# Side-chain recognition between a minibinder and a DUF4143 domain-containing protein

The target was a DUF4143 domain-containing protein from Bacteroidota, possibly a single domain of it. Its binding site combined loops bearing aromatic and basic side chains with a short helix and the adjoining strand.

Target sequence: MDKKIGAYKSPGKVHSFDFVFEGEIRFGPNYYKLILDGDLINNRIFGFEFKWHPESRYLALQEWLTTDYQKGPITALTLIDLKTRKFAKISKADKGYIRPLKFEKELIVFEKEYLAKGKIVEYEINYEQIENWEKE

Starting minibinder, 89 residues: MTEKDKRIVKRAYDFLQALGLISSAVSERAVQRVYLLYMNNPELFASDDDQAFDNFLMEELKDEKALSLKDIKNIMAVIYASVKWGDDD

Co-folded model of the target and the binder:
């Protein structure tokens, strides 16, 4: 709890989260745990990238699937459905950083940033068609 | 420097400039200097002492007026990724 950064409030302030500093990668970004509406999310690690759905239905995050930086990051675009409190990993970047950009109608727009290749690629996913929702 | 080294430096410079992650006044030569300091000092990279490494970089690069510590760290992030995670040759 000592290293909280936030609170980041949703549109209309119906939800909030804090990042809790967990660690850093040498010459790279910091990574965090998440406190969502006062509840610590166990066993999951996140980068400092997020976007709220404009109606506060979803939170989009850069989730780290490993902190073993020797072969590069593996990050996911993770959505939290704030009504059901379920999570879905809907895209993955191997040796890359997911960056959610915006929700636009039924789409989530995001980037995959590949530092080793010096490039960024943009993607869109229809978040209304996601079927792999899981409890935290 | 090998041709691979030159490609890494050029690609890192282009990427950093395109994203505004280094000042427009930072030259490709400055990026090359950071790269060579990284490649030529393996014992500092093996250390977990970030302060000692930051102090080393700041001292070695103090004559680069356009190069802030923030710029150096952003350059290091891209260089480190290129060397450690780059494609097999």
């Amino acid at each position: 709890m000592d290293k909280k950064i936030g609170a980041y409030k949703s549109p209309g302030k119906v939800h909030s989260f804090d990042f809790v500093f967990e660690g850093e990668i040498r010459f790279g970004p910091n990574y965090y745990k998440l406190i969502l509406d006062g509840d610590l999310i166990n066993n999951r690690i996140f980068g400092f990238e997020f976007k709220w759905h404009p109606e506060s239905r979803y939170l989009a995050l850069q989730e780290w699937l490993t902190t073993d930086y020797q072969k590069g990051p593996i990050t996911a675009l993770t959505l939290i459905d704030l009504k059901t409190r379920k999570f879905a990993k809907i895209s993955k970047a191997d040796k890359g950083y997911i960056r959610p950009l915006k929700f636009e109608k039924e789409l989530i727009v995001f980037e995959k940033e590949y530092l080793a290749k010096g490039k960024i690629v943009e993607y869109e996913i229809n978040y209304e068609q996601i079927e792999n929702w899981e409890k935290e | 420097m090998t041709e691979k080294d030159k490609r890494i430096v050029k690609r890192a410079y282009d990427f950093l400039q395109a994203l505004g992650l280094i000042s427009s006044a930072v030259s490709e030569r400055a990026v090359q200097r950071v790269y060579l300091l990284y490649m030529n000092n393996p014992e500092l990279f093996a250390s977990d002492d970030d302060q000692a490494f930051d102090n080393f970089l700041m001292e070695e690069l103090k004559d680069e007026k356009a190069l802030s510590l923030k710029d150096i760290k952003n350059i290091m992030a891209v260089i480190y990724a290129s060397v450690k995670w780059g494609d097999d040759d």

At the start, binder helix 1 laid Arg11, Phe15 and Leu19 against the target stretch from Leu115 to Ile120. Helices 3 and 4 gathered around target Arg26 and Phe27, while helix 5 placed Trp85 among target Tyr69, Gly72, Pro73 and Lys95. All complexes described here were modeled, and all outcomes were predictions rather than measurements. Each round mutated the running best and was compared with it.

1. Lys84Asn changed a helix 5 residue that only grazed target Gln70. The mutation was favored by the calculation and entered the running best. Asparagine made the same marginal contact, so the contacts did not explain the benefit of this shorter, uncharged side chain.

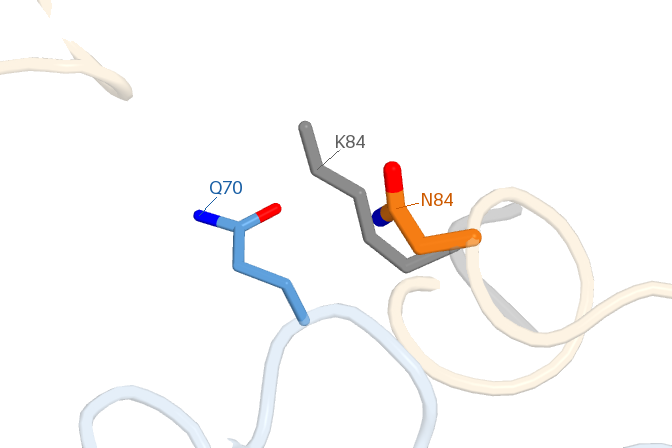
Lys84Asn beside target Gln70, with the old side chain gray, the new one orange and the target blue. The close-ups each come from a single predicted structure, whose polar contacts are dashed; the text goes by what most predictions agree on, which may be fewer bonds.

2. Arg11Glu was paired with Ser82Leu. Arg11 had hydrogen-bonded to the backbone of target Ala116 and rested against Lys117, while Ser82, in helix 5, skimmed target Leu115 and Ala116. The variant was predicted to bind far worse and was dropped. Glu11 held no steady contact, although Leu82 met target Ala116 and binder Asp87 gained a salt bridge to target Lys95. Glutamate cannot donate arginine's hydrogen bond, which may have contributed.

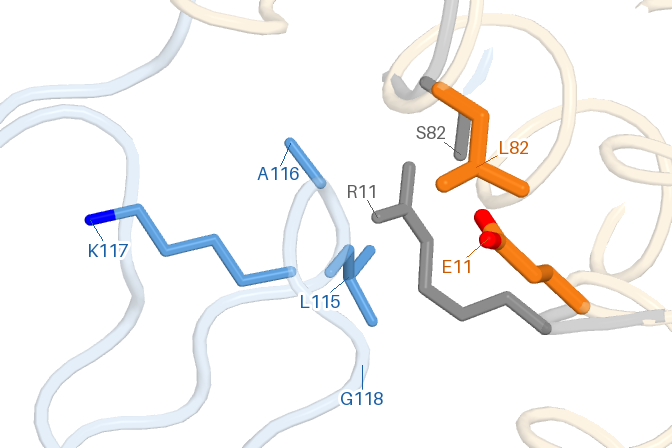
Arg11Glu and Ser82Leu with target Leu115 through Gly118.

3. Phe15Met and Phe53Asp removed two rings, the first lying on target Leu115, Gly118, Lys119 and Ile120, the second reaching from helix 4 to target Phe27. Together they were expected to reduce affinity, and neither was kept. Both new residues retained those partners, and Asp53 added a salt bridge to target Arg26. The broad rings probably covered these nonpolar surfaces better.

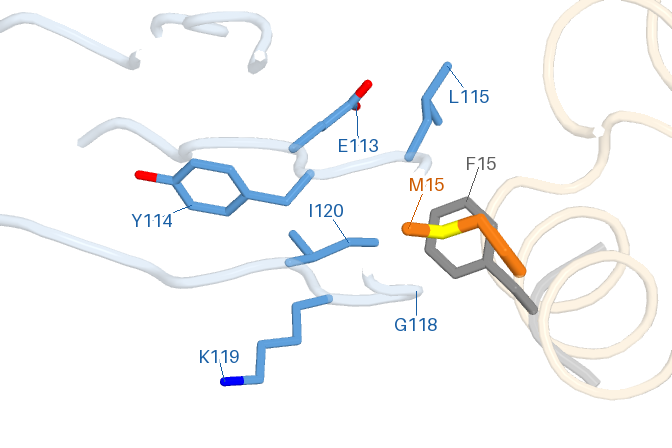
Phe15Met among target Leu115, Gly118, Lys119 and Ile120.

4. Phe45Ala, in helix 3, came with Ser47Leu in the following loop. Both original residues hydrogen-bonded to target Arg26 through their backbones, and Phe45 also touched target Phe27. Predicted to bind better, this variant became the running best. The backbone bonds survived, while binder Asp50 settled against target Arg26 and Phe27, bonded to the Phe27 backbone and escaped the like charge of target Glu24. That closer fit may have outweighed losing the Phe45 contact and the packing of binder Tyr80 and Trp85 against target Tyr69.

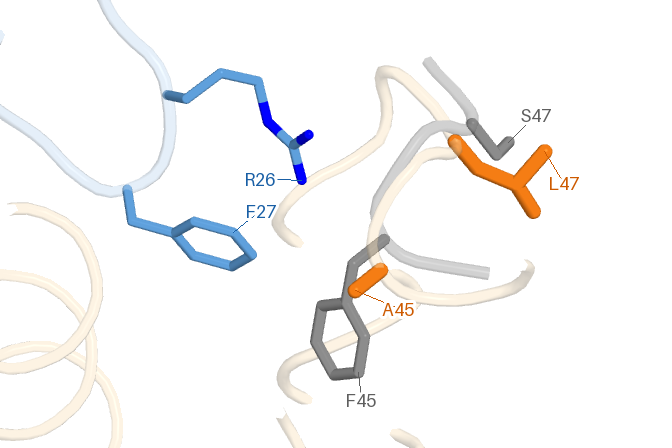
Phe45Ala and Ser47Leu near target Arg26 and Phe27.

5. Leu21Tyr altered a loop residue with no steady partner, and Asp54Glu a helix 4 residue that just reached target Phe27. The pair was expected to enhance affinity and was carried forward. Tyr21 lay against target Glu113 and hydrogen-bonded to it, binder Phe15 also reached that glutamate, and Glu54 packed against target Phe27. Both longer side chains seemed to close gaps, though their contributions could not be separated.

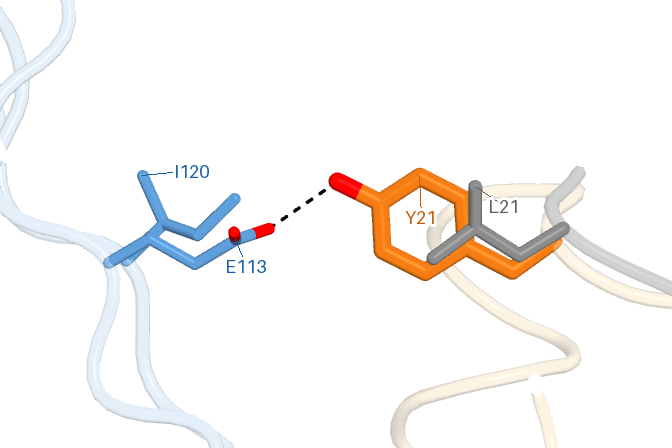
Leu21Tyr with target Glu113 and Ile120.

6. Tyr21Phe removed the hydroxyl from the partner of target Glu113, and Tyr80Ser removed a helix 5 ring that by now rested on target Arg26 and Phe27. The calculation strongly disfavored the combination, leaving the running best unchanged. No reliable bound arrangement emerged, so the loss of a hydrogen bond and of aromatic packing was only a plausible explanation.

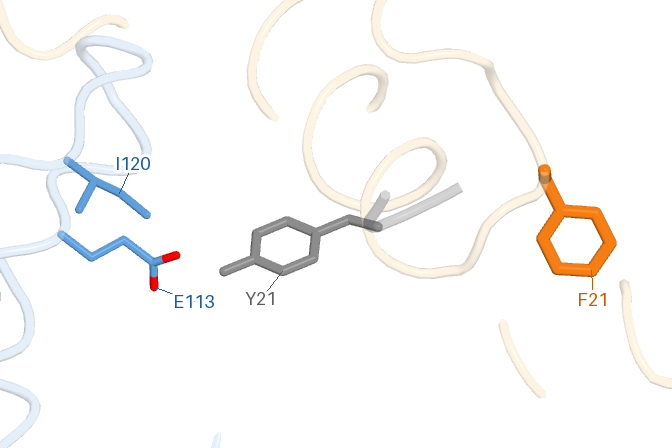
Tyr21Phe laid onto the earlier design's pose, near target Glu113 and Ile120.

7. Phe15Asp put a charge in place of the ring covering the target patch around Leu115 and Ile120, and Asp50Lys reversed the charge paired with target Arg26. A large loss of affinity was predicted, and both were discarded. Asp15 kept only target Gly118, while Lys50 turned to a salt bridge with target Glu24 and a hydrogen bond to the Gly28 backbone. These bonds, and a new bridge from binder Asp48 to target Arg26, apparently could not replace the original fit.

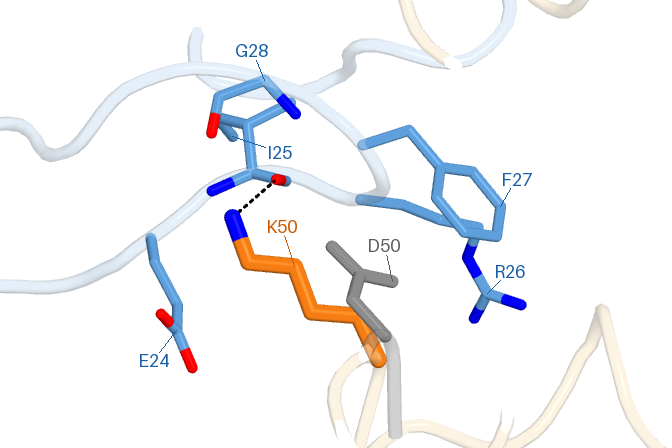
Asp50Lys beside target Glu24 through Gly28.

8. Leu47Pro changed a loop residue whose backbone bonded to target Arg26. Predicted binding was about the same, so leucine stayed. Proline preserved the bond, and binder Asp48 gained a salt bridge to the same arginine. The tolerance made sense for a contact through the backbone carbonyl, which proline also offers.

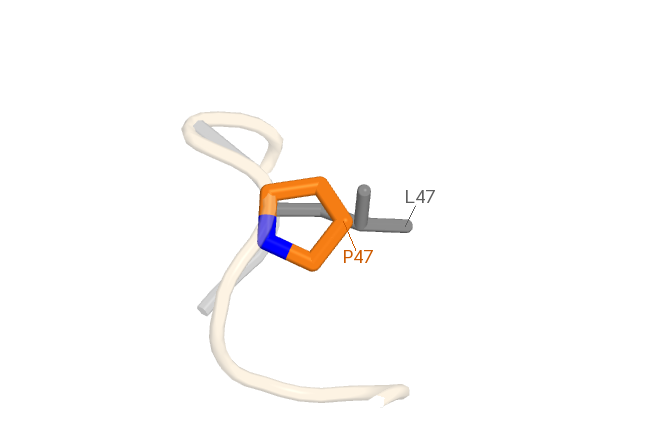
Leu47Pro, with no target residue close enough to draw.

9. Ala81Ile and Trp85Phe both lay in helix 5. Ala81 had sat against target Leu115 and Ala116, while Trp85 contacted target Lys71, Gly72, Pro73, Lys95 and Tyr97 and hydrogen-bonded to the Tyr69 backbone. The mutations were expected to hurt greatly and were not retained. Ile81 extended to target Pro73 and Tyr97, whereas Phe85 shifted to target Tyr69 and Gln70 without the Tyr69 hydrogen bond. Phenylalanine lacks the indole NH, and isoleucine may also have crowded its seat.

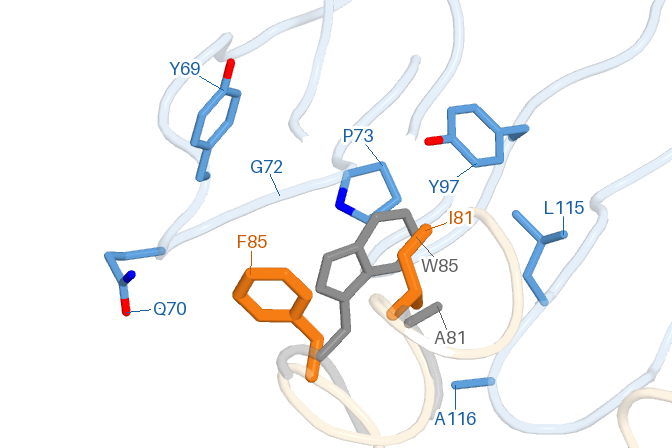
Ala81Ile and Trp85Phe among target Tyr69, Gln70, Pro73, Tyr97 and Leu115.

10. Phe15Leu replaced the ring spanning target Glu113, Leu115 and Gly118 to Ile120, and Ser82Val enlarged a residue at the fringe of target Leu115 and Ala116. The variant was strongly disfavored by the calculation and set aside. Leu15 moved to target Ala116 and Lys117, Val82 found no steady partner, and binder Ala81 lost its packing. This suggested a displaced interface, and that hydrophobicity alone was insufficient here.

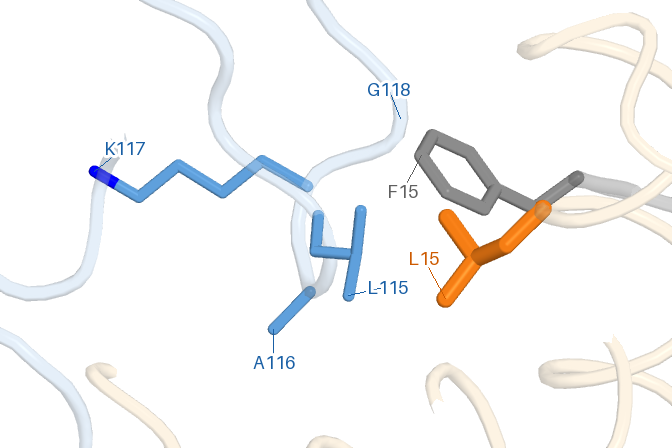
Phe15Leu near target Leu115 through Gly118, with the old binder laid onto the new pose.

11. Tyr80Glu exchanged the ring lying on target Arg26 and Phe27 for a carboxylate. This single mutation was expected to reduce affinity sharply, and tyrosine remained. Glu80 formed a salt bridge with target Arg26, but binder Asp50 lost its hold on target Phe27 and again lay near the like charge of target Glu24. Aromatic packing appeared to be worth more here than another ion pair.

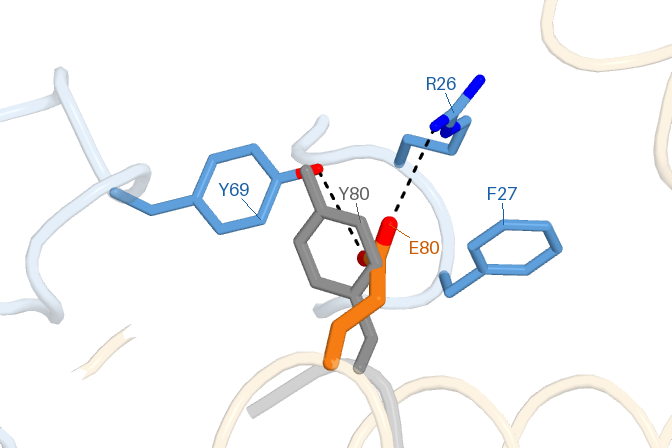
Tyr80Glu with target Arg26, Phe27 and Tyr69.

12. Tyr21Asn shortened the side chain bonded to target Glu113, while Ser82Val altered the light contact with target Leu115 and Ala116. Much worse binding was predicted, and the running best stood. Asn21 had no lasting contact, and Val82 met target Ala116 as binder Ala81 lost it. Asparagine was probably too short to reach the glutamate, and valine may have disturbed its neighbor.

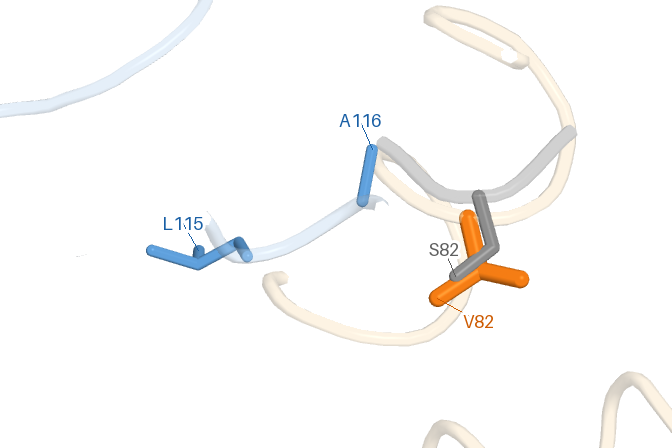
Ser82Val beside target Leu115 and Ala116.

13. Ala45Val added modest bulk where the binder backbone bonded to target Arg26. The calculation showed no clear preference, and alanine was retained. Val45 kept the bond, binder Leu47 lost its own, and binder Asp48 gained a salt bridge to that arginine. These changes may have offset one another.

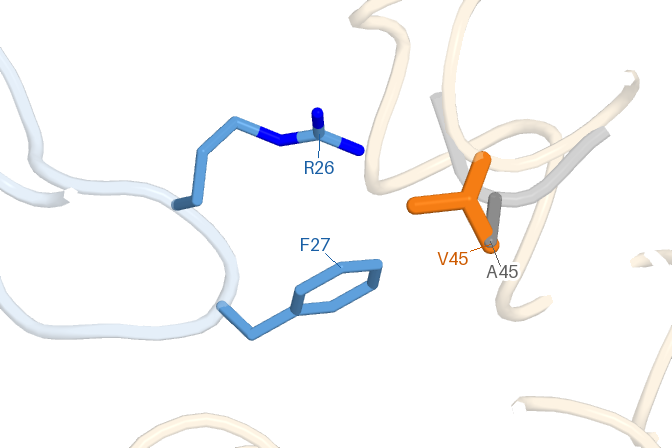
Ala45Val near target Arg26 and Phe27.

14. Tyr21Arg and Tyr80Glu put charges in place of the tyrosines contacting target Glu113 and target Arg26 and Phe27, respectively. The pair was expected to hurt severely and was dropped. The complex could not be modeled with confidence, so no new contacts could be assigned. Since Tyr80Glu alone had been strongly disfavored, the effect of arginine remained unknown.

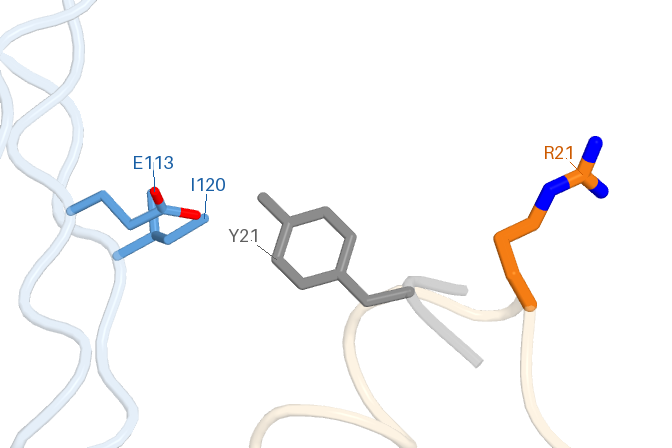
Tyr21Arg laid onto the earlier design's pose, beside target Glu113 and Ile120.

15. Ser82Leu enlarged the residue bordering target Leu115 and Ala116, and Trp85Leu replaced the indole lodged around target Pro73, Lys95 and Tyr97. This variant was predicted to bind far worse and went no further. Leu82 touched target Ala116, while Leu85 reached only target Tyr69 and Gly72, losing the hydrogen bonds to Tyr69 and Lys95. Leucine likely lacked both the breadth and the donor group suited to this site, although the mutations were not separated.

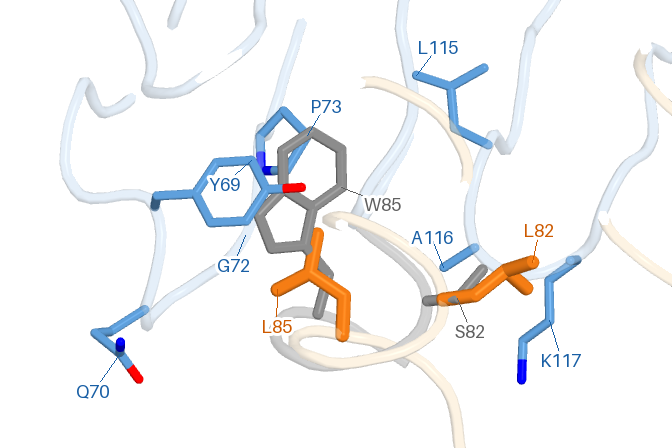
Ser82Leu and Trp85Leu with target Tyr69, Gly72, Pro73 and Ala116.

16. Leu47Lys and Glu64Asp changed two loop residues, the first backbone-bonded to target Arg26 and the second without a steady partner. They were expected neither to help nor to hurt and were not adopted. Lys47 kept the bond and Asp64 stayed unengaged, again suggesting that the side chain at binder position 47 mattered little.

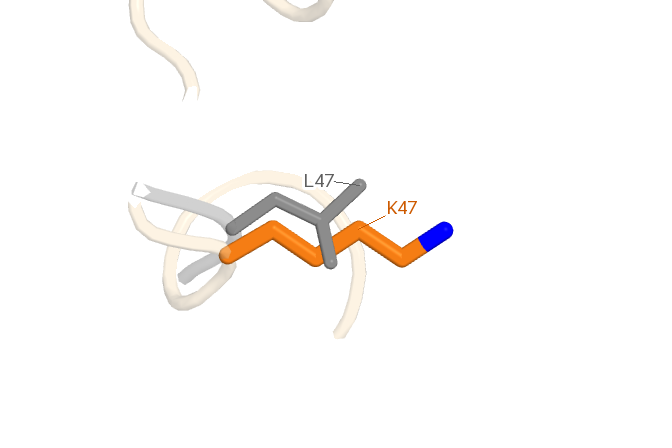
Leu47Lys, with no target residue within drawing range.

17. Glu43Lys, in helix 3, and Lys62Pro, in a loop, replaced residues that had no regular contact with the target. Predicted affinity was essentially unchanged, as was the running best. Neither newcomer engaged the target, which probably explained the tolerance, although binder Trp85 lost its hydrogen bond to target Tyr69.

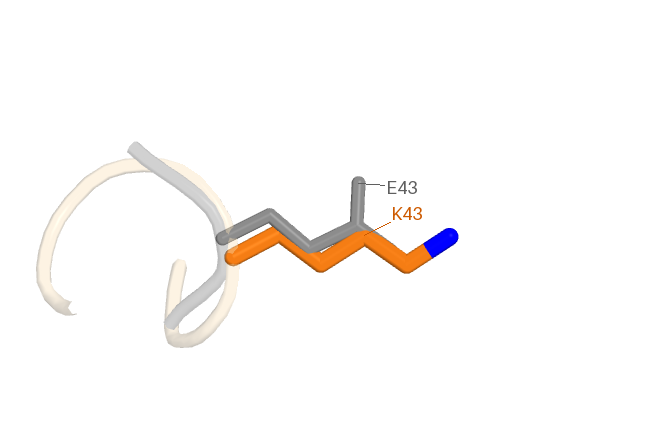
Glu43Lys, with no target residue near enough to show.

18. Leu19Ile moved the branch point of a helix 1 side chain resting on target Ile120. The calculation rated the two about equally, and leucine was kept. Ile19 only brushed target Glu113 and Ile120, and binder Phe15 lost contact with target Glu113, suggesting that this edge of the patch tolerated looser packing.

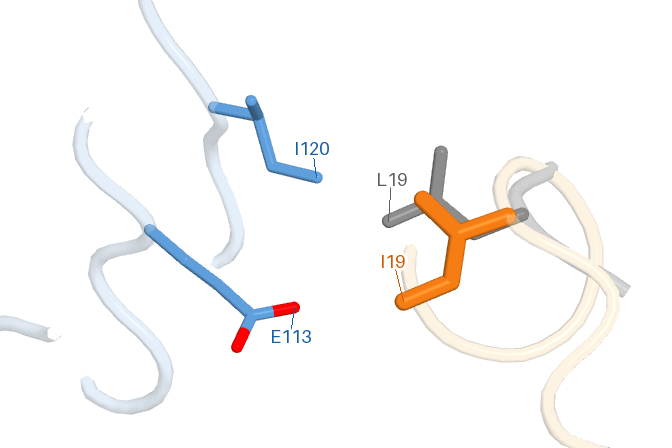
Leu19Ile with target Glu113 and Ile120.

19. Ala45Trp enlarged a residue backbone-bonded to target Arg26, and Gly86Arg changed a loop residue with no steady contact. The combination was expected to reduce affinity and was rejected. Trp45 kept the bond and reached target Phe27, while Arg86 grazed target Lys95. The contacts did not explain the result, though bulk at position 45 or the loss of glycine's flexibility might have.

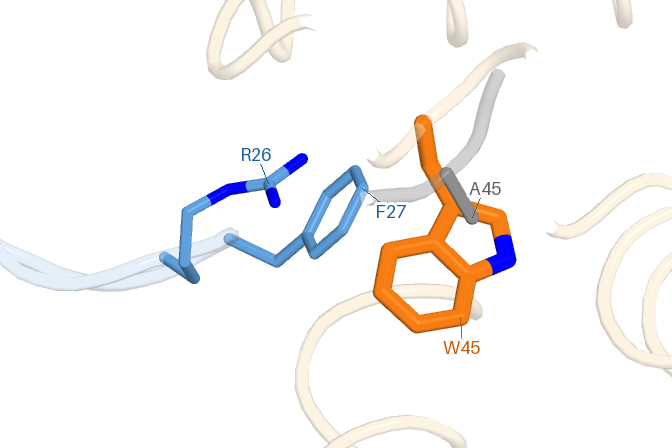
Ala45Trp beside target Arg26 and Phe27.

The best design overall was that of round 5, carrying Leu21Tyr, Phe45Ala, Ser47Leu, Asp54Glu and Lys84Asn. Its interface was modeled with confidence, and it was predicted to bind far better than the start.

Final sequence: MTEKDKRIVKRAYDFLQALGYISSAVSERAVQRVYLLYMNNPELAALDDDQAFENFLMEELKDEKALSLKDIKNIMAVIYASVNWGDDD

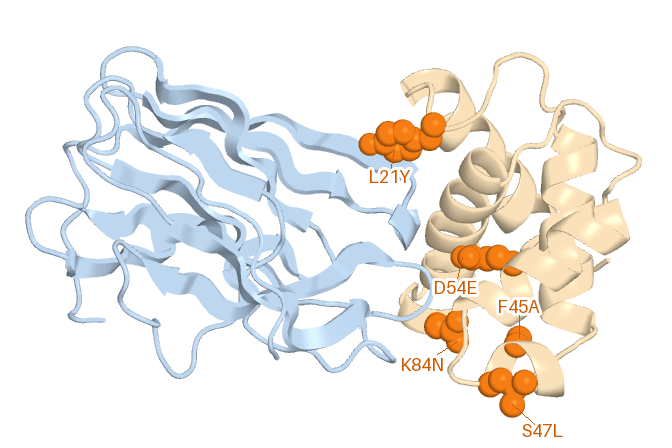
The final complex, with the target pale blue, the binder pale orange and side chains differing from the start as orange spheres.

The predictions favored aromatic side chains in three regions, although most of the evidence came from paired mutations. Along target Glu113 to Ile120, they preferred binder Phe15 for broad packing, Tyr21 for its reach and hydrogen bond, and Arg11 alongside. At the target site around Pro73, Lys95 and Tyr97, they preferred the large indole of binder Trp85, with small residues at 81 and 82 and asparagine over lysine at 84.

Around target Arg26 and Phe27, the predictions favored binder Tyr80, Phe53 and Glu54 for packing, beside the unvaried Met76, with Asp50 supplying the salt bridge. Binder positions 45 and 47 contributed through their backbones: alanine or valine suited the first, and the second accepted varied side chains. The changes to avoid, by these calculations, were shrinking or charging the aromatic anchors, even for a new salt bridge, and, less certainly, reversing the charges at 11 and 50 or adding bulk at 81 and 82.